The surface this antibody Fv covers on the mycobacterial ESAT-6-like protein is formed by two helical stretches. One runs from small residues into a charged patch, and the other presents asparagines and lysines between acidic ends.

Target sequence: MSQIRHSFAAIEGQLAEMTGTVAVLTAKREEMDSELTTWTNYWHGDAHEAANQFSRRVTSTLDNVITATNNYIKKANIANEEMRAQEATNAAQWA

Starting design: VH: EVQLVESGGGLVQPGGSLRLSCAASGFTISDYNMDWVRQAPGKGLEWVADVYPEEGLIIYNQRFKGRFTLSVDRSKNTLYLQMNSLRAEDTAVYYCARQQGRLRYFDYWGQGTLVTVSS VL: DIQMTQSPSSLSASVGDRVTITCKASQDIIILVAWYQQKPGKAPKLLIYSARRLQTGVPSRFSGSGSGTDFTLTISSLQPEDFATYYCQQGYGPRYTFGQGTKVEIK

The two are predicted to dock like this:
């Protein structure tokens, strides 16, 4: 039982770390989009279009990673909350 | 055009139940995180719950623990909020909102539906 | 959960005034804040996301700034249609919270 409670704390710490990592990725993704907008204002032509298309593929891939990671964090939070609720119910029965 | 239309609000007695609906058009709700947000009269916004319909992943504001249940009918492109054991403090306008994928901000909102809980 | 505290709760201003609203997060949320405008009887409307990014269709007189815990919404020259209530919202997650709102009224 004490190892299960330590597992909750470890899981919650990992989820907080992952939440922070996704936040950093989201911020970096927004920086890329802002830099592309600035660059578009100063550069025109065929090379600009190719670079823009490449940058959009990169940001699209990053958006997919961010979305998948957020959904994984949701899954883990739901599972952890269910385990904590079951543990509280079990403790109440034996108290 | 993206549209969200809430319905199902009304007057209900304390302890009662009510089911709210949010019909979405112009997009497939399975592709987005969808949310309920409420606003008591003269008060601010309070987030209620979030769902990712594709995987059925639901997170609730813990203040509503056990009383509110979010569900999705993907075939009708509709989001539901089942509210049980209603209290006077649940009186609010309930909004349906869409998140923008990786961004956890609500880019489209419905017009809201009013729930009044009073004796 | 992350608390979002707005200042001021209300303000009075004239058309043409520069208006500044602040929002403070109870922890570092990097740039993950949005700003909404709400008029009486209407749903909120997204203005600013990711602290400073302007939502499509929003006039350029709206701007956002800040990072970490302190964030600012600025209206550079207040227009008649800008009298409304403004909310900040943290997008850090996994659960979302809004500031209590700032009502901007005609002086």

All structures and outcomes here are computed predictions, and none has been confirmed by experiment. Binder residues are labelled heavy or light, and all others belong to the target. Numbering is sequential along each chain and follows no antibody scheme. Each round mutates the reference, meaning the best design so far.

## Round 1

Heavy Asn33 hydrogen-bonds to Lys74, which heavy Val51 only grazes. Heavy Leu57 rests against Asn71, Lys74, Lys75 and Ile78, while heavy Arg102 forms salt bridges with Glu30 and Asp63. Does heavy N33W/V51D/L57Q/R102F retain less predicted affinity than the starting design?

Result: Yes, far less. The model finds no reliable binding arrangement. Lost charge pairing may contribute, but no single mutation can be blamed.

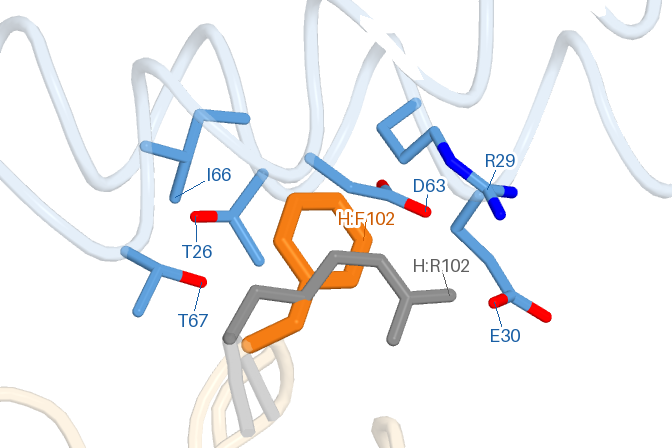
Heavy R102F near Arg29, Glu30 and Asp63, with the old side chain gray, the new one orange and target residues blue. Here and below, any dashes link polar atoms that lie close in one sampled model; the description keeps to bonds found in a majority of the models.

## Round 2

Heavy N33E/I58W/R102K comes with light Y92L. Besides revisiting the partners of Lys74, Glu30 and Asp63, this replaces heavy Ile58, which skims Ile78, and light Tyr92, which covers Thr19, Gly20 and Ala23. Would the variant be expected to bind less well than the reference?

Result: Yes, much less well, with no convincing placement on the target. Keeping a positive charge at heavy 102 is not enough in this combination.

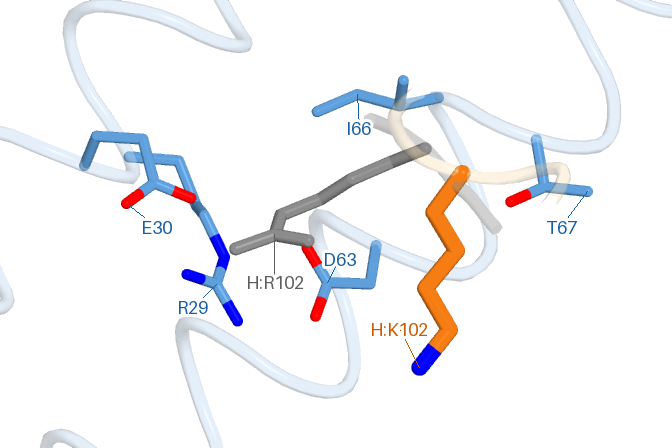
Heavy R102K beside Glu30, Asp63 and Ile66.

## Round 3

Heavy Asp50 pairs with Lys74, and light Arg95 with Glu81. Light Ser50 touches Glu30, and light Tyr92 lies over Gly20. Does heavy D50Q with light S50Y/Y92Q/R95K cost any predicted binding?

Result: Yes, a great deal. The complex is too uncertain to show new contacts. Altering both salt bridges while removing an aromatic ring plausibly takes away too much at once.

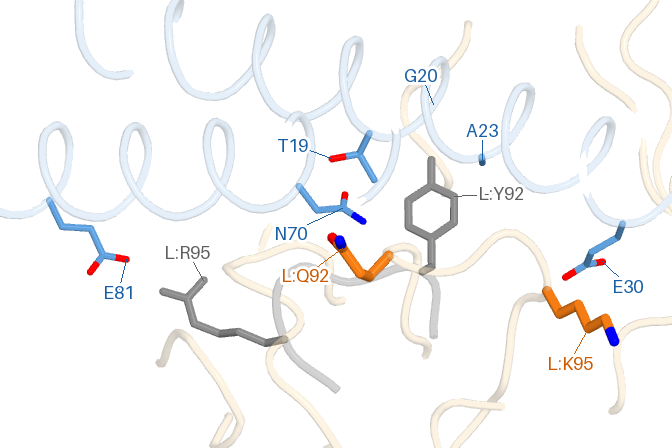
Light Y92Q/R95K with Thr19, Gly20, Ala23 and Glu81.

## Round 4

Heavy L57P/L103Y accompanies light S50R/Y92F. Heavy Leu57 lies along Lys74 and Lys75, heavy Leu103 and light Ser50 meet Glu30, and light Tyr92 covers the small residues. Which is predicted to bind more strongly, variant or reference?

Result: The reference, by a wide margin. The variant has no dependable modelled position. Proline might distort CDR-H2, or the larger side chains might crowd Glu30.

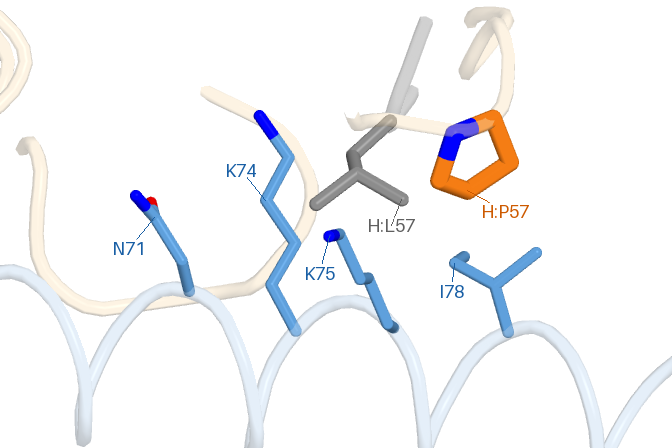
Heavy L57P facing Asn71, Lys74, Lys75 and Ile78.

## Round 5

Light R95S replaces only the CDR-L3 arginine that pairs with Glu81. Does this variant retain less modelled affinity than the reference?

Result: Yes, far less, and the model can no longer place the binder with confidence. Serine is short and neutral, which suggests that the salt bridge at this end of the site is an important anchor.

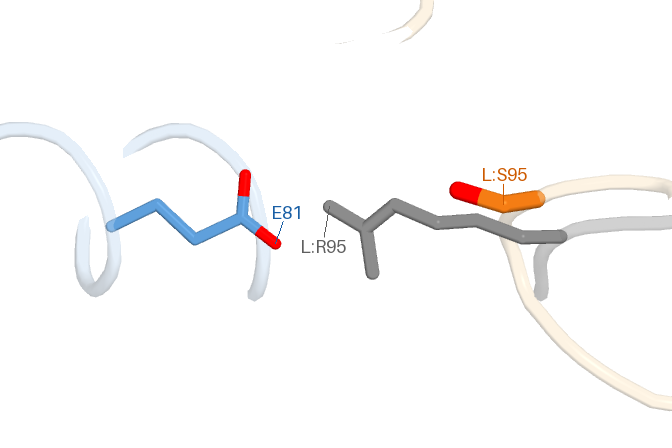
Light R95S opposite Glu81.

## Round 6

Heavy Arg104, in CDR-H3, hydrogen-bonds to Asn70. Would heavy R104P be predicted to bind less well than the reference?

Result: No, about as well, and it is not kept. Proline makes no lasting contact, and the binder shifts. Heavy Arg102 leaves Ile66 but also escapes the like charge of Arg29, so losses and relief may balance.

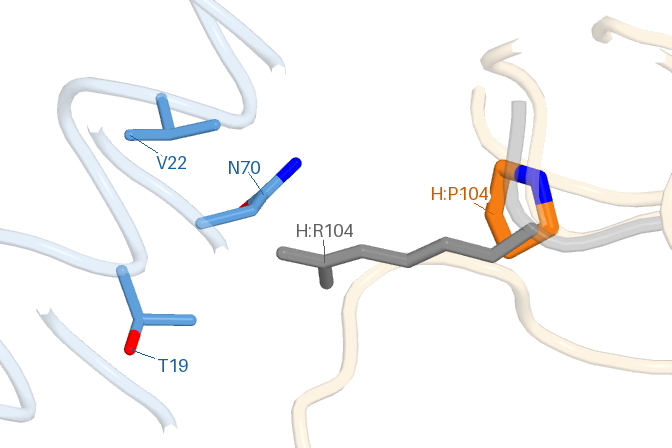
Heavy R104P with Thr19, Val22 and Asn70.

## Round 7

Light Leu32, in CDR-L1, sits against Ala23 and Thr26. Does light L32I cost anything in computed binding?

Result: No, it holds, and the reference stays. Isoleucine touches the same residues, so this spot seems to accept either branching pattern in a hydrophobic side chain of this size.

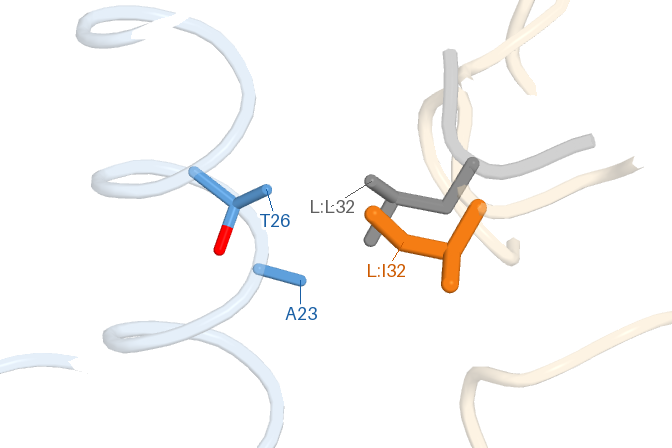
Light L32I beside Ala23 and Thr26.

## Round 8

Heavy Leu103, in CDR-H3, leans on Glu30. Between heavy L103I and the reference, which has the stronger predicted binding?

Result: Neither; they look equivalent, and leucine stays. Isoleucine hardly reaches Glu30, suggesting that this hydrophobic contact with a charged residue contributes little.

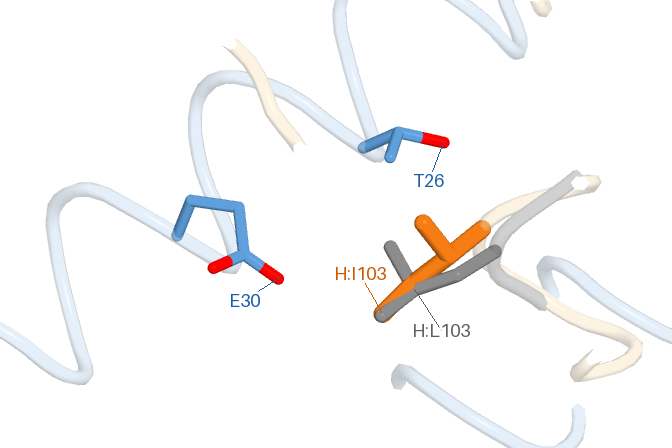
Heavy L103I near Thr26 and Glu30.

## Round 9

Heavy N33Q joins light Y49W/Y92L/G93F. Heavy Asn33 bonds to Lys74, and light Tyr92 covers the Gly20 patch. Light Tyr49, in the framework, just brushes Glu30, as light Gly93 does Thr19. Does the variant retain less predicted affinity than the reference?

Result: Yes, far less, and no trustworthy complex emerges. Removing tyrosine and enlarging the neighbouring glycine could reshape CDR-L3, though the other mutations may also matter.

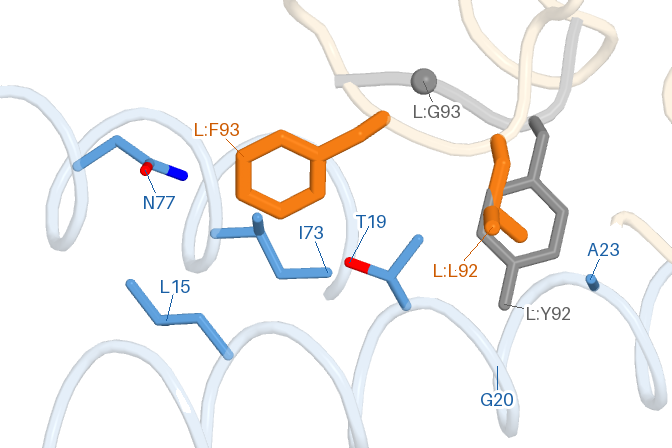
Light Y92L/G93F with Thr19, Gly20, Ala23 and Asn77.

## Round 10

Light Pro94, in CDR-L3, makes only glancing contact with Asn77. Would light P94I be expected to bind less well than the reference?

Result: No, it is predicted to bind far better and becomes the reference. Light Ile94 fits against Lys74 and Asn77, and light Arg95 gains a hydrogen bond to Asn77. Isoleucine probably fills space beside the lysine's hydrocarbon stem, and removing proline may let the loop adjust.

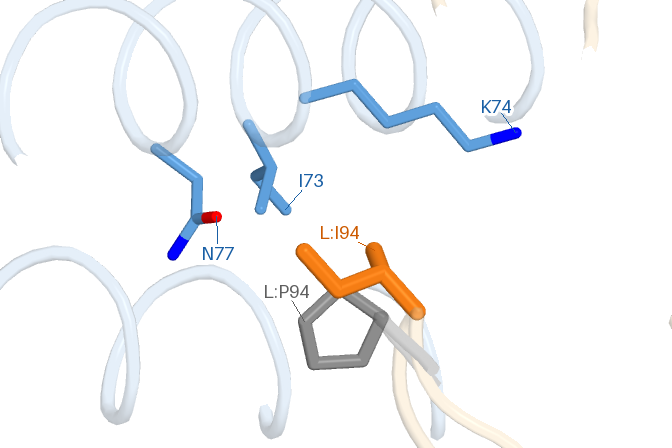
Light P94I beside Ile73, Lys74 and Asn77.

## Round 11

In CDR-H2, heavy Tyr52 contacts Asn71, heavy Leu57 spans Asn71, Lys74 and Lys75, and heavy Ile58 skims Ile78. Heavy Arg104 bonds to Asn70. Does heavy Y52N/L57F/I58T/R104Q cost any predicted binding?

Result: No, it gains, and all four mutations carry forward. Heavy Phe57 keeps leucine's partners, heavy Gln104 rests on Asn70, and heavy Asn52 and Thr58 scarcely touch the target. Hydrogen bonds appear from heavy Asn33 to Asn71, heavy Gln99 to Lys74, and the heavy Gly101 backbone to Asn70. Those from light Ser50 to Glu30 and light Arg95 to Asn77 disappear. The heavy loops may sit better against the polar helix, but the credit belongs to the set.

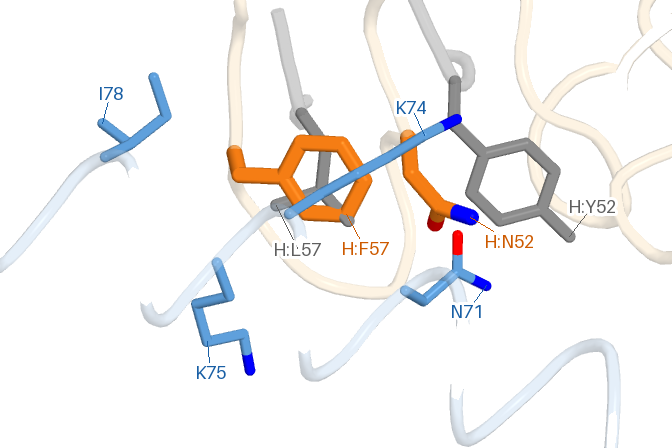
Heavy Y52N/L57F with Asn71, Lys74, Lys75 and Ile78.

## Round 12

Heavy E55D/R102D comes with light R53H/Y92Q. Heavy Glu55 pairs with Lys75, heavy Arg102 with Glu30 and Asp63, and light Arg53 with Glu30. Light Tyr92 covers its patch and hydrogen-bonds to the Gly20 backbone. Which binds more strongly in the model, variant or reference?

Result: The reference, by far. The variant's predicted placement is unreliable. An aspartate facing Glu30 and Asp63 would likely be repelled, although that mutation is not tested alone.

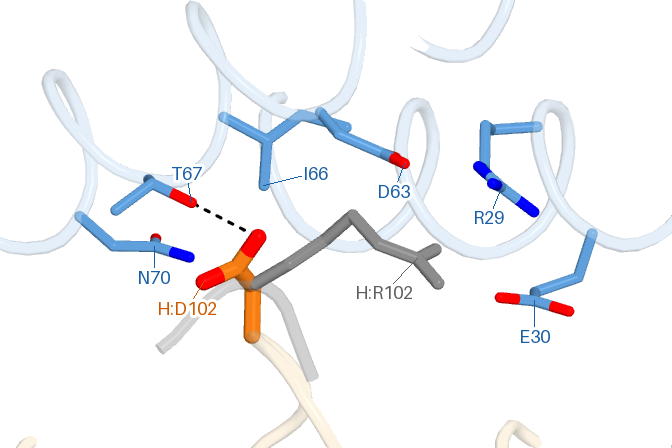
Heavy R102D near Arg29, Glu30, Asp63 and Asn70.

## Round 13

Heavy Gln99, in CDR-H3, hydrogen-bonds to Lys74. Does heavy Q99L retain less predicted affinity than the reference?

Result: No, it holds more and becomes the reference. Leucine only grazes Lys74. Heavy Asn52 gains a hydrogen bond to Asn71, while heavy Leu103 loses contact with Thr26. The benefit may be indirect, as these contacts do not clearly explain it.

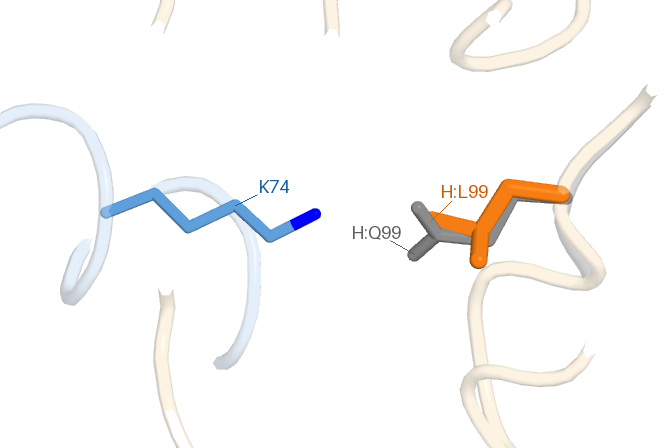
Heavy Q99L beside Lys74.

## Round 14

Heavy Gly101, in CDR-H3, bonds to Asn70 through its backbone. Would heavy G101D be predicted to bind less well than the reference?

Result: No, about as well, and glycine stays. The backbone bond survives. Heavy Asp50 loses its salt bridge to Lys74, and heavy Arg102 its backbone bond to Thr67. Heavy Gln104 trades contact with Asn70 for a hydrogen bond to Lys74, which may compensate.

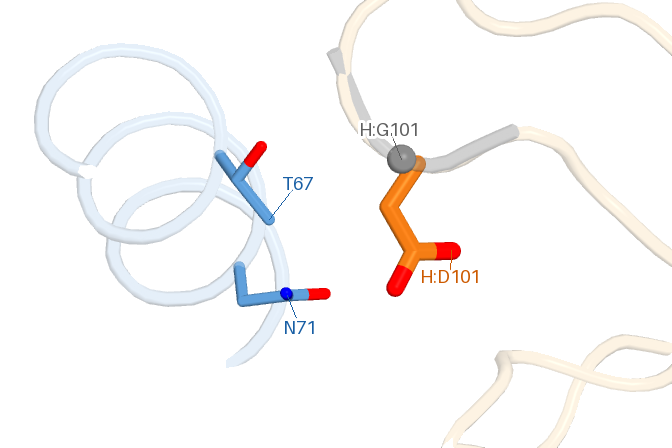
Heavy G101D near Thr67 and Asn71.

## Round 15

Heavy Asn33, in CDR-H1, now hydrogen-bonds to Asn71. Does heavy N33S cost anything in modelled binding?

Result: No, it holds, and the reference is unchanged. Serine just brushes Lys74. The links from heavy Asp50 to Lys74, heavy Asn52 to Asn71 and heavy Arg102 to Thr67 are lost. Heavy Glu55 settles against Asn71 and heavy Gln104 bonds to Lys74, suggesting a polar network that can rearrange.

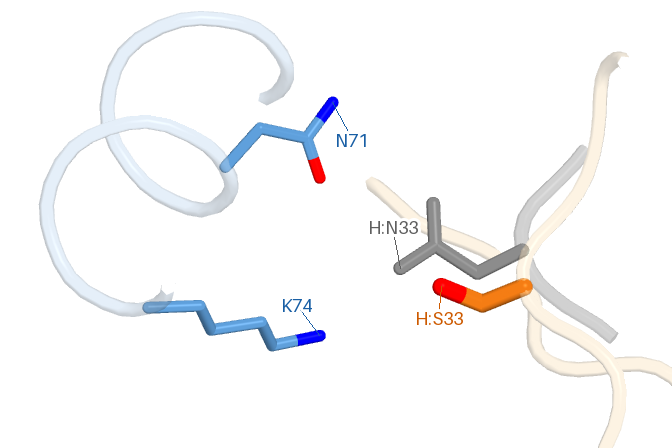
Heavy N33S with Asn71 and Lys74.

## What the predictions favor

The best design comes from round 13 and carries light P94I and heavy Y52N/L57F/I58T/Q99L/R104Q. It is predicted to bind far better than the start, with a confidently modelled interface.

Final design: VH: EVQLVESGGGLVQPGGSLRLSCAASGFTISDYNMDWVRQAPGKGLEWVADVNPEEGFTIYNQRFKGRFTLSVDRSKNTLYLQMNSLRAEDTAVYYCARLQGRLQYFDYWGQGTLVTVSS VL: DIQMTQSPSSLSASVGDRVTITCKASQDIIILVAWYQQKPGKAPKLLIYSARRLQTGVPSRFSGSGSGTDFTLTISSLQPEDFATYYCQQGYGIRYTFGQGTKVEIK

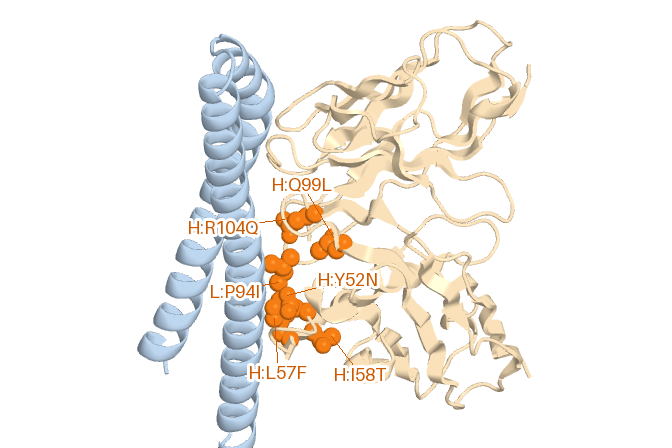
The final complex, with the target pale blue, the binder pale orange and side chains that differ from the start as orange spheres.

The clearest preferences lie in CDR-L3. The predictions favor arginine at light 95 to reach Glu81, and a branched hydrophobic side chain, isoleucine, at light 94 against Lys74 and Asn77. Leucine is also favored over glutamine at heavy 99, for less obvious reasons.

The favored design matches the target's charges, with heavy Arg102 facing Glu30 and Asp63, light Arg53 facing Glu30 and Asp33, and heavy Asp50 and Glu55 facing Lys74 and Lys75. Aromatic rings at light 92 and heavy 57 cover the Gly20 patch and the lysines, while neutral polar groups meet Asn70 and Asn71. Support for these features comes from modelled contacts and combined mutations, so their individual worth is uncertain.

Modest substitutions are tolerated at light 32 and heavy 33 and 103, as are aspartate at heavy 101 and loss of arginine at heavy 104. The predictions argue against a short, neutral residue at light 95, and against combinations that replace heavy Arg102 or light Tyr92, all of which fare far worse.